Mutating an antibody against a DUF305 domain-containing protein

The antibody Fv studied here covers a mostly helical surface of a DUF305 domain-containing protein from Pseudomonadota. Glutamines and charged side chains line this surface, with small hydrophobic patches between them. All structures, and the effect of every mutation, are computed predictions rather than measurements.

Target sequence: MRSIRSTFICACLLPFFTVGAQAHDHAALPVTHGTPEAAFMQDNQVAMDKMMAGMAIKPAGNIDEDFLAMMASHHQGAIDMAMAELRYGTHPQLRRIAQEIIVTQQQEITAMYQALGKPLPPSQPAPDQITPVSQPVP

Starting antibody: VH: QVQLVQSGAEVKKPGASVKVSCKAFGYTFTSYSMHWVRQAPGQGLEWVGWILPQYGFTNYAQKFQGRVTMTRDTSISTAYMELSRLRSDDTAVYYCARLFTLSGDQTIWGQGTMVTVSS VL: DIQMTQSPSSVSASVGDRVTIACRASESVVLVLNWYQQRPGKAPQLLIYAADILESGVPSRFSGSGSGTDFTLTINSLQPEDFATYYCQQEYNSPYTFGGGTKLEIK

Modelled complex:
């Protein structure tokens, strides 16, 4: 069973912004600059931009290599967005899901490289916003 | 009941190999990663690597790369860790563990397998 | 590799006391940090994940805090069963390294 793999849906995290729709009772307006929500949206924008840049590959003439090149970037984007949920989110179940996305998608990146007989690239640090300027009180 | 049951203690000489088994009960073996962690006597925990049992993909700590091989037999829900070219500082209890899970299920650790490498 | 440093290496305390254990990462692990409890002769058990979320069935006297490089495990109102060694672990990057451990002795 790959129920953790359903985090695959979370790599298209735009549906997670329906959290605002689930918060119909609380707010209909964007939060102002400098708030935890603004920091979350900024981190997600950076993650999205990096992911889209990495997915814009030149075809290598091999579909499986193209898949790896695109999906490694896609997975890293999901990981980066999940880290933003850990930094700024408050819901325990969503934060648990976020850590599970990080772990399982790292494993899938490794598995894809291994499937094609390629060495795993060196680990890279998360984007510069790992230490956010302001953090919500725990 | 959900549990991981490991093979018994081993005594080996330097230069030999050891293969530890870990049999899973009560859950879908192929749906979760399996980790191996060791603990030398009186020392802390050291991560060795993981295996994804479905297809046998692995990831090893650099320290063990080239000496460790993790495998599995999905027909009997069993993971294996083989460590070769043993040295005295490989003496440790070796644990298998189903670590972090999505559904809030508790982590599961095997009982540990003592591997003693004596000169 | 990300090195995890725990302090203190051991602590003695009485039932009912509050104990705080520190864990420092050599580089940021954001919040991808776990805490484990290991009782003598037993395998480790997960207490806390994502730095501050209690695993199911863990008593509320345990809590975690911190982010980036500095993390803390706090045990309020120690109980006799809390005699154990405690480990932090990062899962930010492979290898998923553990701290050196903190042995808690209850007087």
């Amino acid at each position: 069973m790959r129920s953790i793999r359903s985090t695959f849906i979370c790599a298209c995290l735009l549906p997670f912004f329906t959290v605002g729709a689930q918060a119909h009772d609380h707010a209909a307006l964007p939060v102002t600059h400098g708030t935890p929500e603004a920091a979350f949206m900024q981190d997600n924008q950076v993650a999205m931009d990096k992911m889209m840049a990495g997915m814009a590959i030149k075809p290598a003439g091999n579909i499986d290599e193209d898949f790896l090149a695109m999906m490694a970037s896609h997975h890293q984007g999901a990981i980066d967005m999940a880290m933003a949920e850990l930094r700024y989110g408050t819901h325990p179940q969503l934060r648990r899901i976020a850590q599970e996305i990080i772990v399982t998608q790292q494993q899938e990146i490794t598995a894809m490289y291994q499937a094609l007989g390629k060495p795993l690239p060196p680990s890279q640090p998360a984007p510069d916003q790992i230490t956010p300027v302001s953090q919500p009180v725990p | 009941q959900v549990q991981l049951v490991q093979s018994g203690a081993e005594v080996k000489k330097p230069g030999a190999s050891v293969k530890v088994s870990c049999k899973a009960f009560g859950y879908t073996f192929t749906s979760y990663s399996m980790h191996w962690v060791r603990q030398a006597p009186g020392q802390g925990l050291e991560w060795v690597g993981w295996i994804l049992p479905q297809y046998g993909f692995t990831n090893y700590a650099q320290k063990f790369q080239g000496r460790v091989t993790m495998t599995r037999d999905t027909s009997i829900s069993t993971a294996y860790m083989e460590l070769s070219r043993l040295r005295s500082d490989d003496t440790a209890v070796y644990y298998c563990a189903r670590l972090f899970t999505l559904s809030g299920d508790q982590t599961i650790w095997g009982q540990g397998t003592m591997v003693t490498v004596s000169s | 590799d990300i090195q995890m440093t725990q302090s203190p290496s051991s602590v003695s305390a009485s039932v009912g006391d509050r104990v705080t254990i520190a864990c420092r990462a050599s580089e940021s692990v954001v919040l991808v940090l776990n805490w484990y409890q290991q009782r003598p002769g037993k395998a480790p058990q997960l207490l806390i994940y994502a730095a501050d979320i209690l695993e199911s069935g863990v008593p509320s006297r345990f809590s975690g805090s911190g982010s980036g490089t500095d993390f803390t495990l706090t045990i309020n109102s120690l109980q006799p069963e809390d005699f154990a060694t405690y480990y932090c672990q990062q899962e930010y990057n492979s290898p998923y390294t553990f701290g050196g451990g903190t042995k808690l002795e209850i007087k």

Numbering runs sequentially along each chain, without an antibody scheme. Antibody residues are marked heavy or light, and all others belong to the target. Each variant is built on the running best and compared with it.

The first variant puts isoleucine in place of heavy Phe100 and arginine in place of heavy Leu102, both in CDR-H3. The phenylalanine rests against target Arg96, Gln99 and Glu100, while the leucine touches Ser3, Ile4 and Glu100, making a backbone hydrogen bond to the last. Predicted affinity rises sharply, and both mutations are kept. The isoleucine touches only Gln99, and the arginine lies against Thr104 and forms a salt bridge with Glu108. Backbone hydrogen bonds shift too: heavy Ser103 and Gly104 engage Glu100, and heavy Asp105 takes over from heavy Thr101 at Arg96. The loop may be better seated, though this pair cannot show which mutation is responsible.

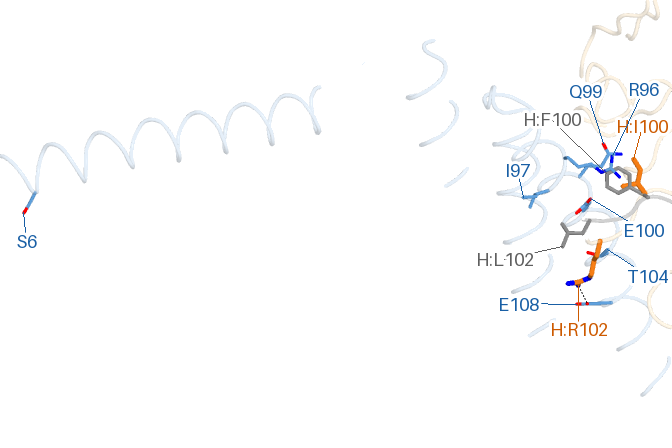
Heavy Ile100 and Arg102 near target Arg96, Gln99, Glu100, Thr104 and Glu108, with old side chains gray, new ones orange and target residues blue. Here and below, any dashes link polar atoms that lie close in one sampled model; the text counts only contacts that most of the models share.

Next come tyrosine in place of heavy Trp50, which lies against Gln107 and Thr110 from CDR-H2, and glutamine in place of light Asn93, which grazes Gln106 from CDR-L3. Predicted affinity falls. The glutamine gains a hydrogen bond to Ser123, but the tyrosine keeps only Gln107. Its smaller ring may cover the helix less fully.

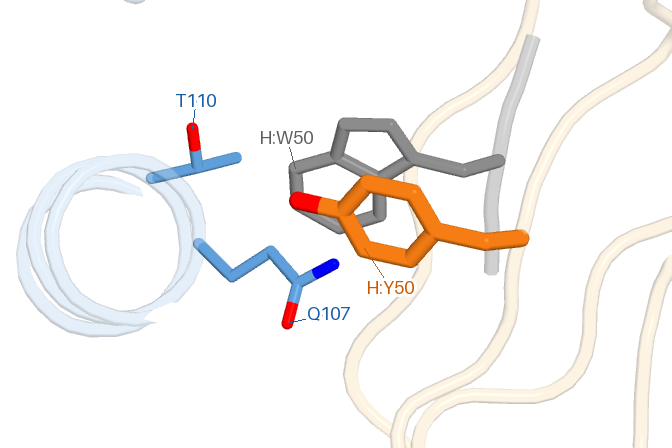
Tyrosine in place of heavy Trp50, beside target Gln107 and Thr110.

Heavy Gly104 meets Glu100 through its backbone. A variant puts phenylalanine there, along with aspartate in place of light Asn93 at the edge of Gln106. This pair lowers predicted affinity. The ring adds packing against target Gln93, Arg96 and Ile97, the backbone bond survives, and the aspartate bonds to Ser123, although light Val30 loses contact with Arg87. Added contacts do not guarantee improvement, and the loop may need glycine's flexibility.

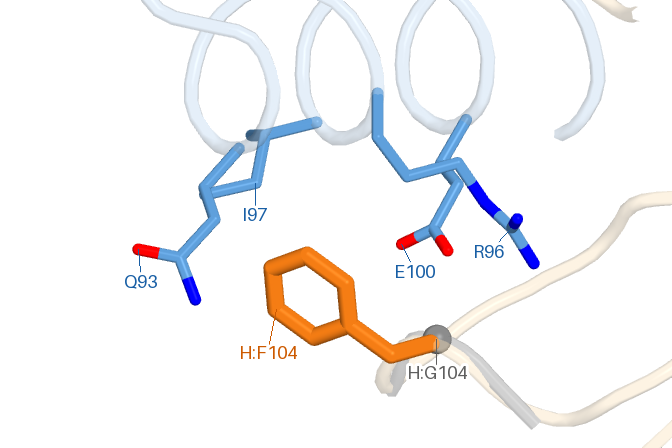
Phenylalanine in place of heavy Gly104 near target Gln93, Arg96, Ile97 and Glu100, with the old binder overlaid on the new pose.

In CDR-L2, leucine goes in place of light Ile53, which leans on Arg95. Predicted affinity rises, making this the running best. Leucine retains Arg95 and also reaches Pro92. Since the two side chains are the same size, the gain probably comes from shape.

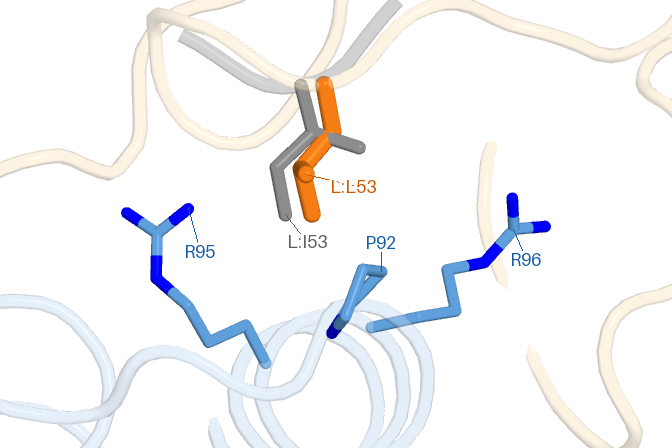
Leucine in place of light Ile53, beside target Pro92, Arg95 and Arg96.

The next variant has methionine in place of light Leu31, which touches Leu86 and Arg87 from CDR-L1, and phenylalanine in place of light Tyr92 in CDR-L3. The tyrosine contacts Met83 and Ala126, hydrogen bonds to the Ala126 backbone, and has a backbone bond to Gln106. The result is a rise in predicted affinity, and both are carried forward. Methionine keeps the same partners, phenylalanine gives up only the bond to Ala126, and light Glu91 gains a backbone bond to Gln106. Flexible methionine may fit more closely, or a less polar ring may suit Met83, but their effects cannot be separated.

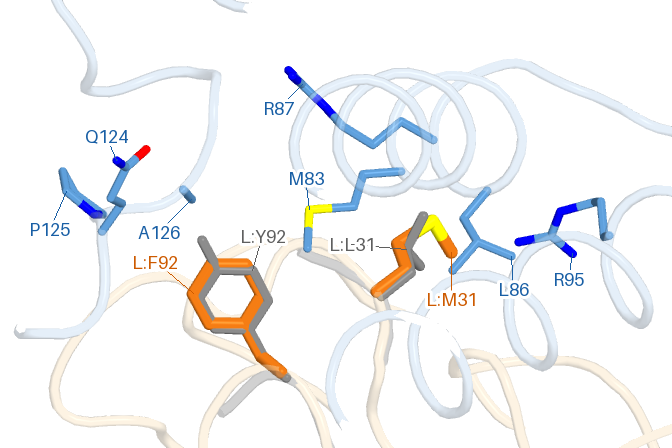
Light Met31 and Phe92 replacing leucine and tyrosine, near target Met83, Leu86, Arg87 and Ala126.

Heavy Ile100 touches Gln99, and light Tyr49, a framework residue, lies against Arg96 and Gln99. With methionine in place of the first and phenylalanine in place of the second, predicted affinity falls. Methionine still meets Gln99, but phenylalanine keeps only Arg96, and the bond from light Glu91 to Gln106 disappears. Either the tyrosine hydroxyl or the stiffer isoleucine may help organize the packing around Gln99.

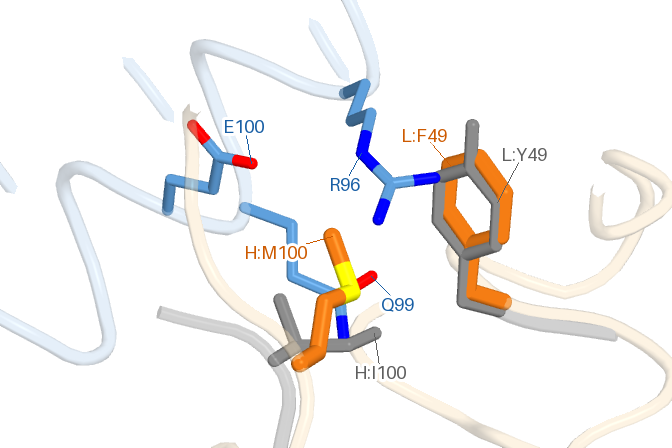
Methionine at heavy 100 and phenylalanine at light 49, near target Arg96, Gln99 and Glu100.

Lysine is then tried in place of heavy Ser33, a CDR-H1 residue that hydrogen bonds to Gln107. Predicted affinity falls steeply. The complex cannot be modelled reliably, so the new contacts are unknown. A long, charged side chain plausibly lacks room where serine fits.

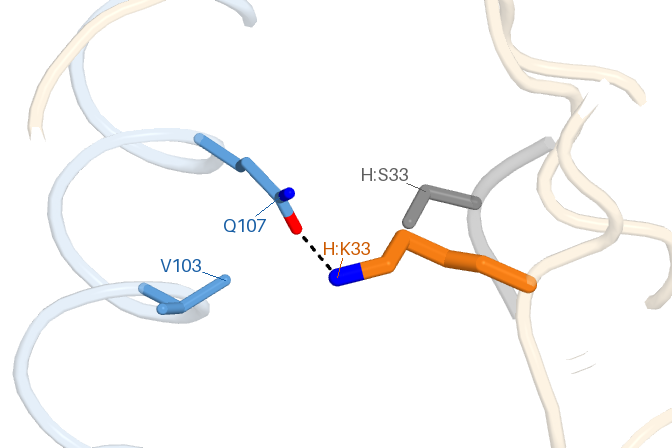
Lysine in place of heavy Ser33, with target Val103 and Gln107.

Another variant combines tyrosine in place of light Val30, which touches Met83 and Arg87, with aspartate in place of light Glu55, which forms a salt bridge with Arg96. A fall in predicted affinity follows. The tyrosine holds only Met83, the aspartate scarcely reaches Arg96, and light Phe92 loses Ala126. Aspartate has glutamate's charge but is one carbon shorter, so the broken salt bridge is a likely cost, perhaps alongside the tyrosine's bulk.

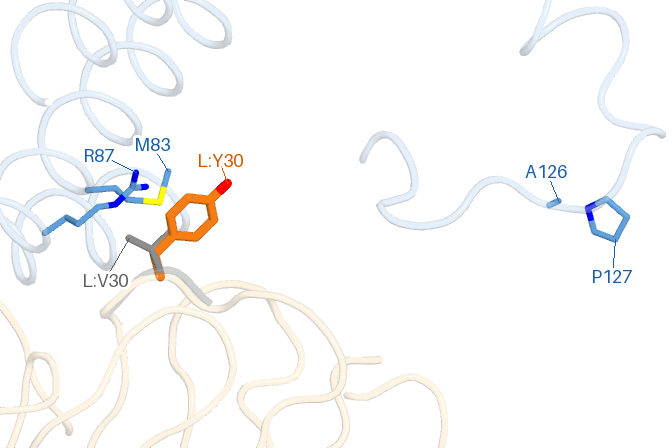
Tyrosine in place of light Val30, near target Met83, Arg87, Ala126 and Pro127.

Methionine in place of light Ser28, which contacts Gln129, is paired with tryptophan in place of light Phe92, which sits against Met83 and Ala126. Predicted affinity drops. The methionine leaves Gln129 and only brushes Arg87 and the loop from Ala126 to Asp128, while the tryptophan adds Ile79, Ile102 and Pro127. The larger ring may crowd its site, or the serine's contact may be missed.

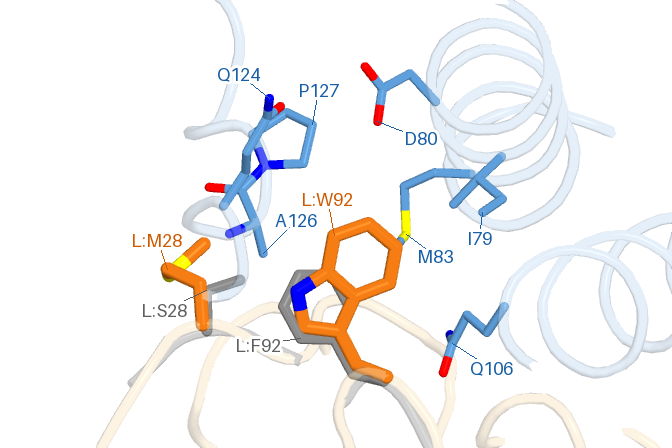
Tryptophan at light 92 and methionine at light 28, with target Ile79, Met83, Gln106, Ala126 and Pro127.

Valine in place of light Leu53 shortens the side chain that spans Pro92 and Arg95. Predicted affinity holds about level, and leucine stays. Valine touches both residues too, which may be what this position requires. The bond from light Glu91 to Gln106 is lost without evident cost, a reason not to lean on it when explaining other results.

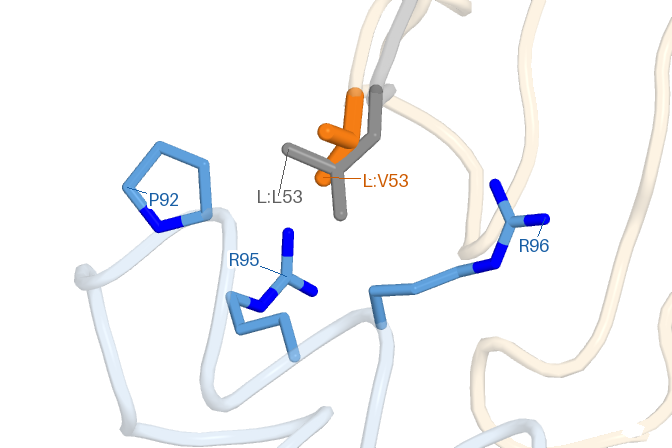
Valine in place of light Leu53, beside target Pro92, Arg95 and Arg96.

Leucine in place of heavy Arg102 restores the starting residue. In the model of the running best, the arginine only grazes Glu100 and no longer shows its salt bridge to Glu108. Predicted affinity falls by a wide margin. Leucine rests on Thr104, while light Tyr49 loses Gln99 and light Glu91 loses Gln106. This single mutation shows that the arginine matters, although its contacts do not explain how much. Attraction to the nearby target glutamates is a reasonable guess.

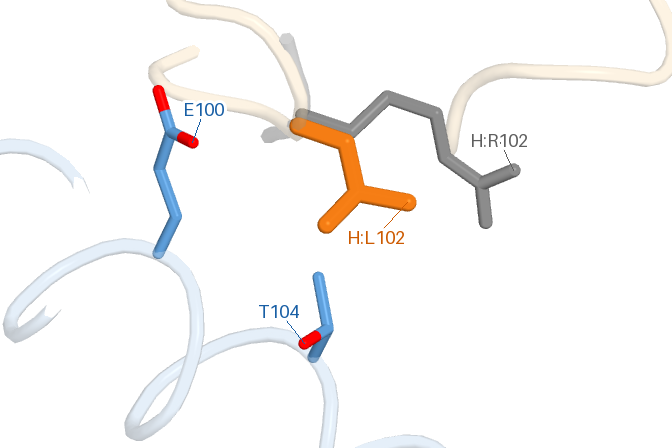
Leucine in place of heavy Arg102, near target Glu100 and Thr104.

Staying in CDR-H3, a variant puts leucine in place of heavy Ile100, next to Gln99, and threonine in place of heavy Arg102, at the fringe of Glu100. Here predicted affinity declines. Both new residues touch Glu100 and light Tyr49 bonds to Arg96, but heavy Ser103 and Gly104 lose their backbone bonds to Glu100, and light Met31 loses Arg87. Removing the positive charge and unsettling the loop could each contribute.

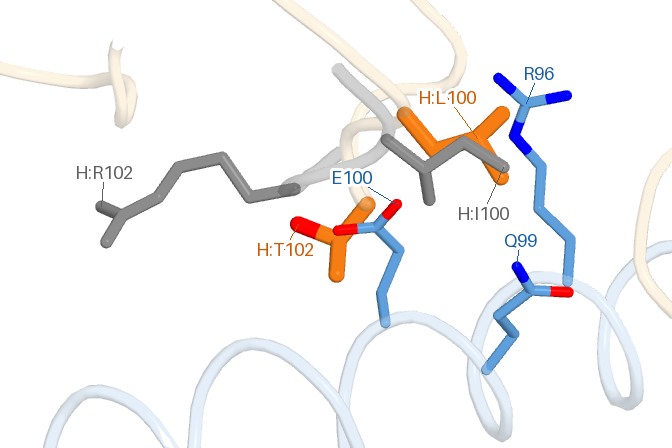
Leucine at heavy 100 and threonine at heavy 102, near target Arg96, Gln99 and Glu100.

Heavy Phe57 in CDR-H2 covers Ala111, Gln114 and Ala115, while light Glu91 bonds to Gln99 and Gln106 and touches Val103. Putting tyrosine and aspartate in their respective places lowers predicted affinity. Tyrosine keeps the same partners, and aspartate loses only Gln106. Nearby, light Met31 parts from Arg87, light Val32 from Ile102 and light Tyr49 from Gln99. The shorter acid may pull the light chain out of position, though a cost from the added hydroxyl is also possible.

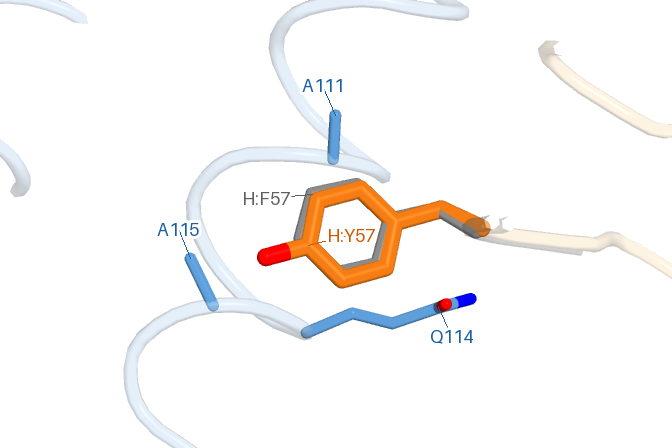
Tyrosine in place of heavy Phe57, beside target Ala111, Gln114 and Ala115.

Glycine in place of light Met31 removes the side chain lying on Leu86 and Arg87. Predicted affinity goes down. Glycine makes only faint contact with Leu86, and light Tyr49 and Glu91 lose Gln99 and Gln106, respectively. This patch appears to favor a sizeable nonpolar cover, and glycine may also loosen the loop.

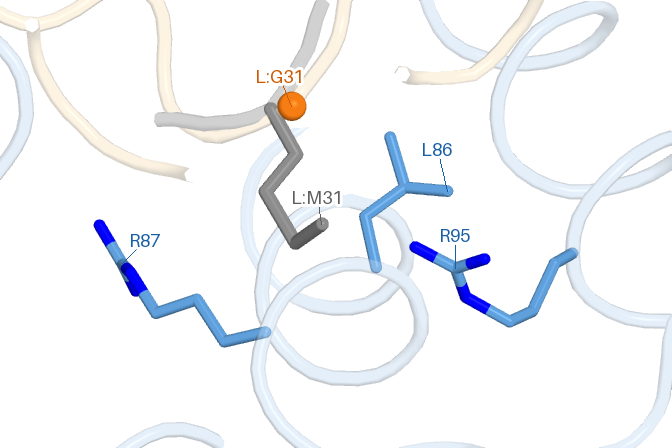
Glycine in place of light Met31, near target Leu86, Arg87 and Arg95.

With phenylalanine in place of light Leu53, an aromatic ring replaces the side chain touching Pro92 and Arg95. There is a large fall in predicted affinity. The ring meets Pro92 but not Arg95, and light Glu91 again loses Gln106. It is probably too bulky and rigid to settle where leucine and valine do.

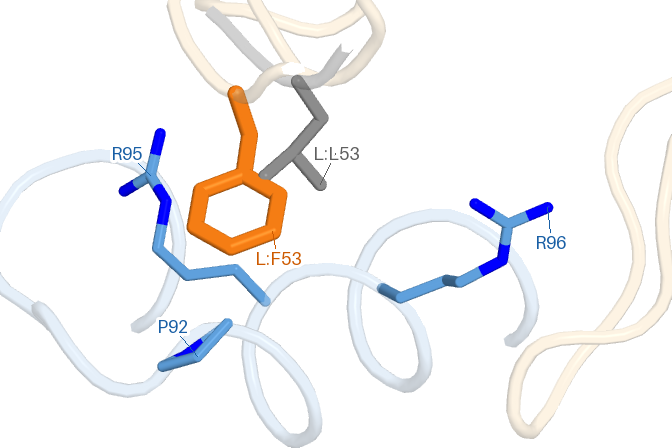
Phenylalanine in place of light Leu53, beside target Pro92, Arg95 and Arg96.

Asparagine in place of light Val30 brings a polar group to the contact with Met83 and Arg87. Predicted affinity is essentially unchanged, so valine remains. Asparagine touches only Met83, light Val32 trades Gln99 for Met83, and light Ala50 picks up Leu86. Neighbors may compensate, or the Arg87 contact may matter little at this position.

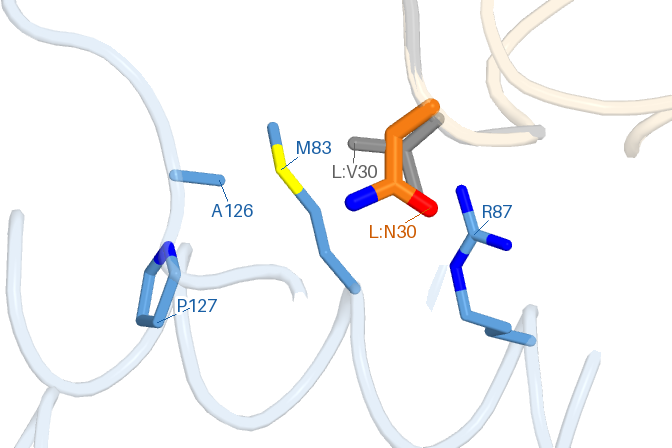
Asparagine in place of light Val30, near target Met83, Arg87, Ala126 and Pro127.

The best design overall carries heavy Ile100 and Arg102 with light Met31, Leu53 and Phe92. Its predicted affinity is far above that of the start, and its interface is modelled with confidence.

Final antibody: VH: QVQLVQSGAEVKKPGASVKVSCKAFGYTFTSYSMHWVRQAPGQGLEWVGWILPQYGFTNYAQKFQGRVTMTRDTSISTAYMELSRLRSDDTAVYYCARLITRSGDQTIWGQGTMVTVSS VL: DIQMTQSPSSVSASVGDRVTIACRASESVVMVLNWYQQRPGKAPQLLIYAADLLESGVPSRFSGSGSGTDFTLTINSLQPEDFATYYCQQEFNSPYTFGGGTKLEIK

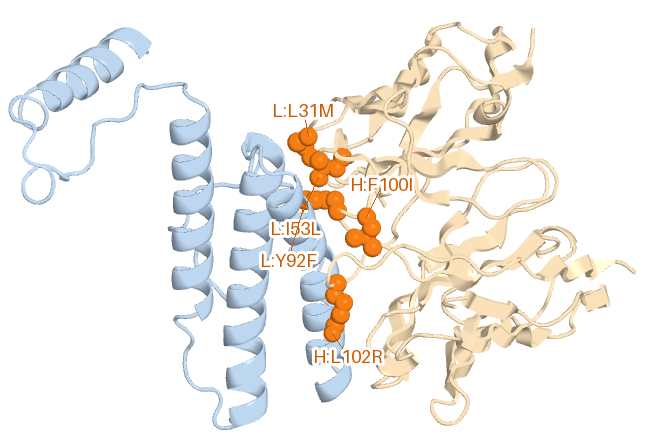
The whole final complex, with the target pale blue, the antibody pale orange and side chains that differ from the start as orange spheres.

The predictions favor a binder that meets the target's central helix with polar groups of suitable reach. Light Asp52 and Glu55 pair with Arg95 and Arg96, light Asn34 and Glu91 bond to Gln99, light Tyr96 bonds to Gln106, and the small heavy Ser33 bonds to Gln107. CDR-H3 holds Arg96 and Glu100 through backbone bonds and fares best with arginine at heavy 102, accompanied by isoleucine at heavy 100 and glycine at heavy 104.

Around that core, the predictions favor closely sized nonpolar side chains: leucine or valine at light 53 against Pro92 and Arg95, methionine at light 31 over Leu86 and Arg87, and phenylalanine at light 92 against Met83 and Ala126. Heavy Trp50 and Phe57 cover the helix from Gln107 to Ala115. The clearest choices to avoid are lysine at heavy 33, leucine at heavy 102, phenylalanine at light 53 and glycine at light 31. Shorter acids at light 55 and 91, and extra aromatic bulk at heavy 104, light 30 and light 92, also look unfavorable, though that evidence comes only from paired mutations.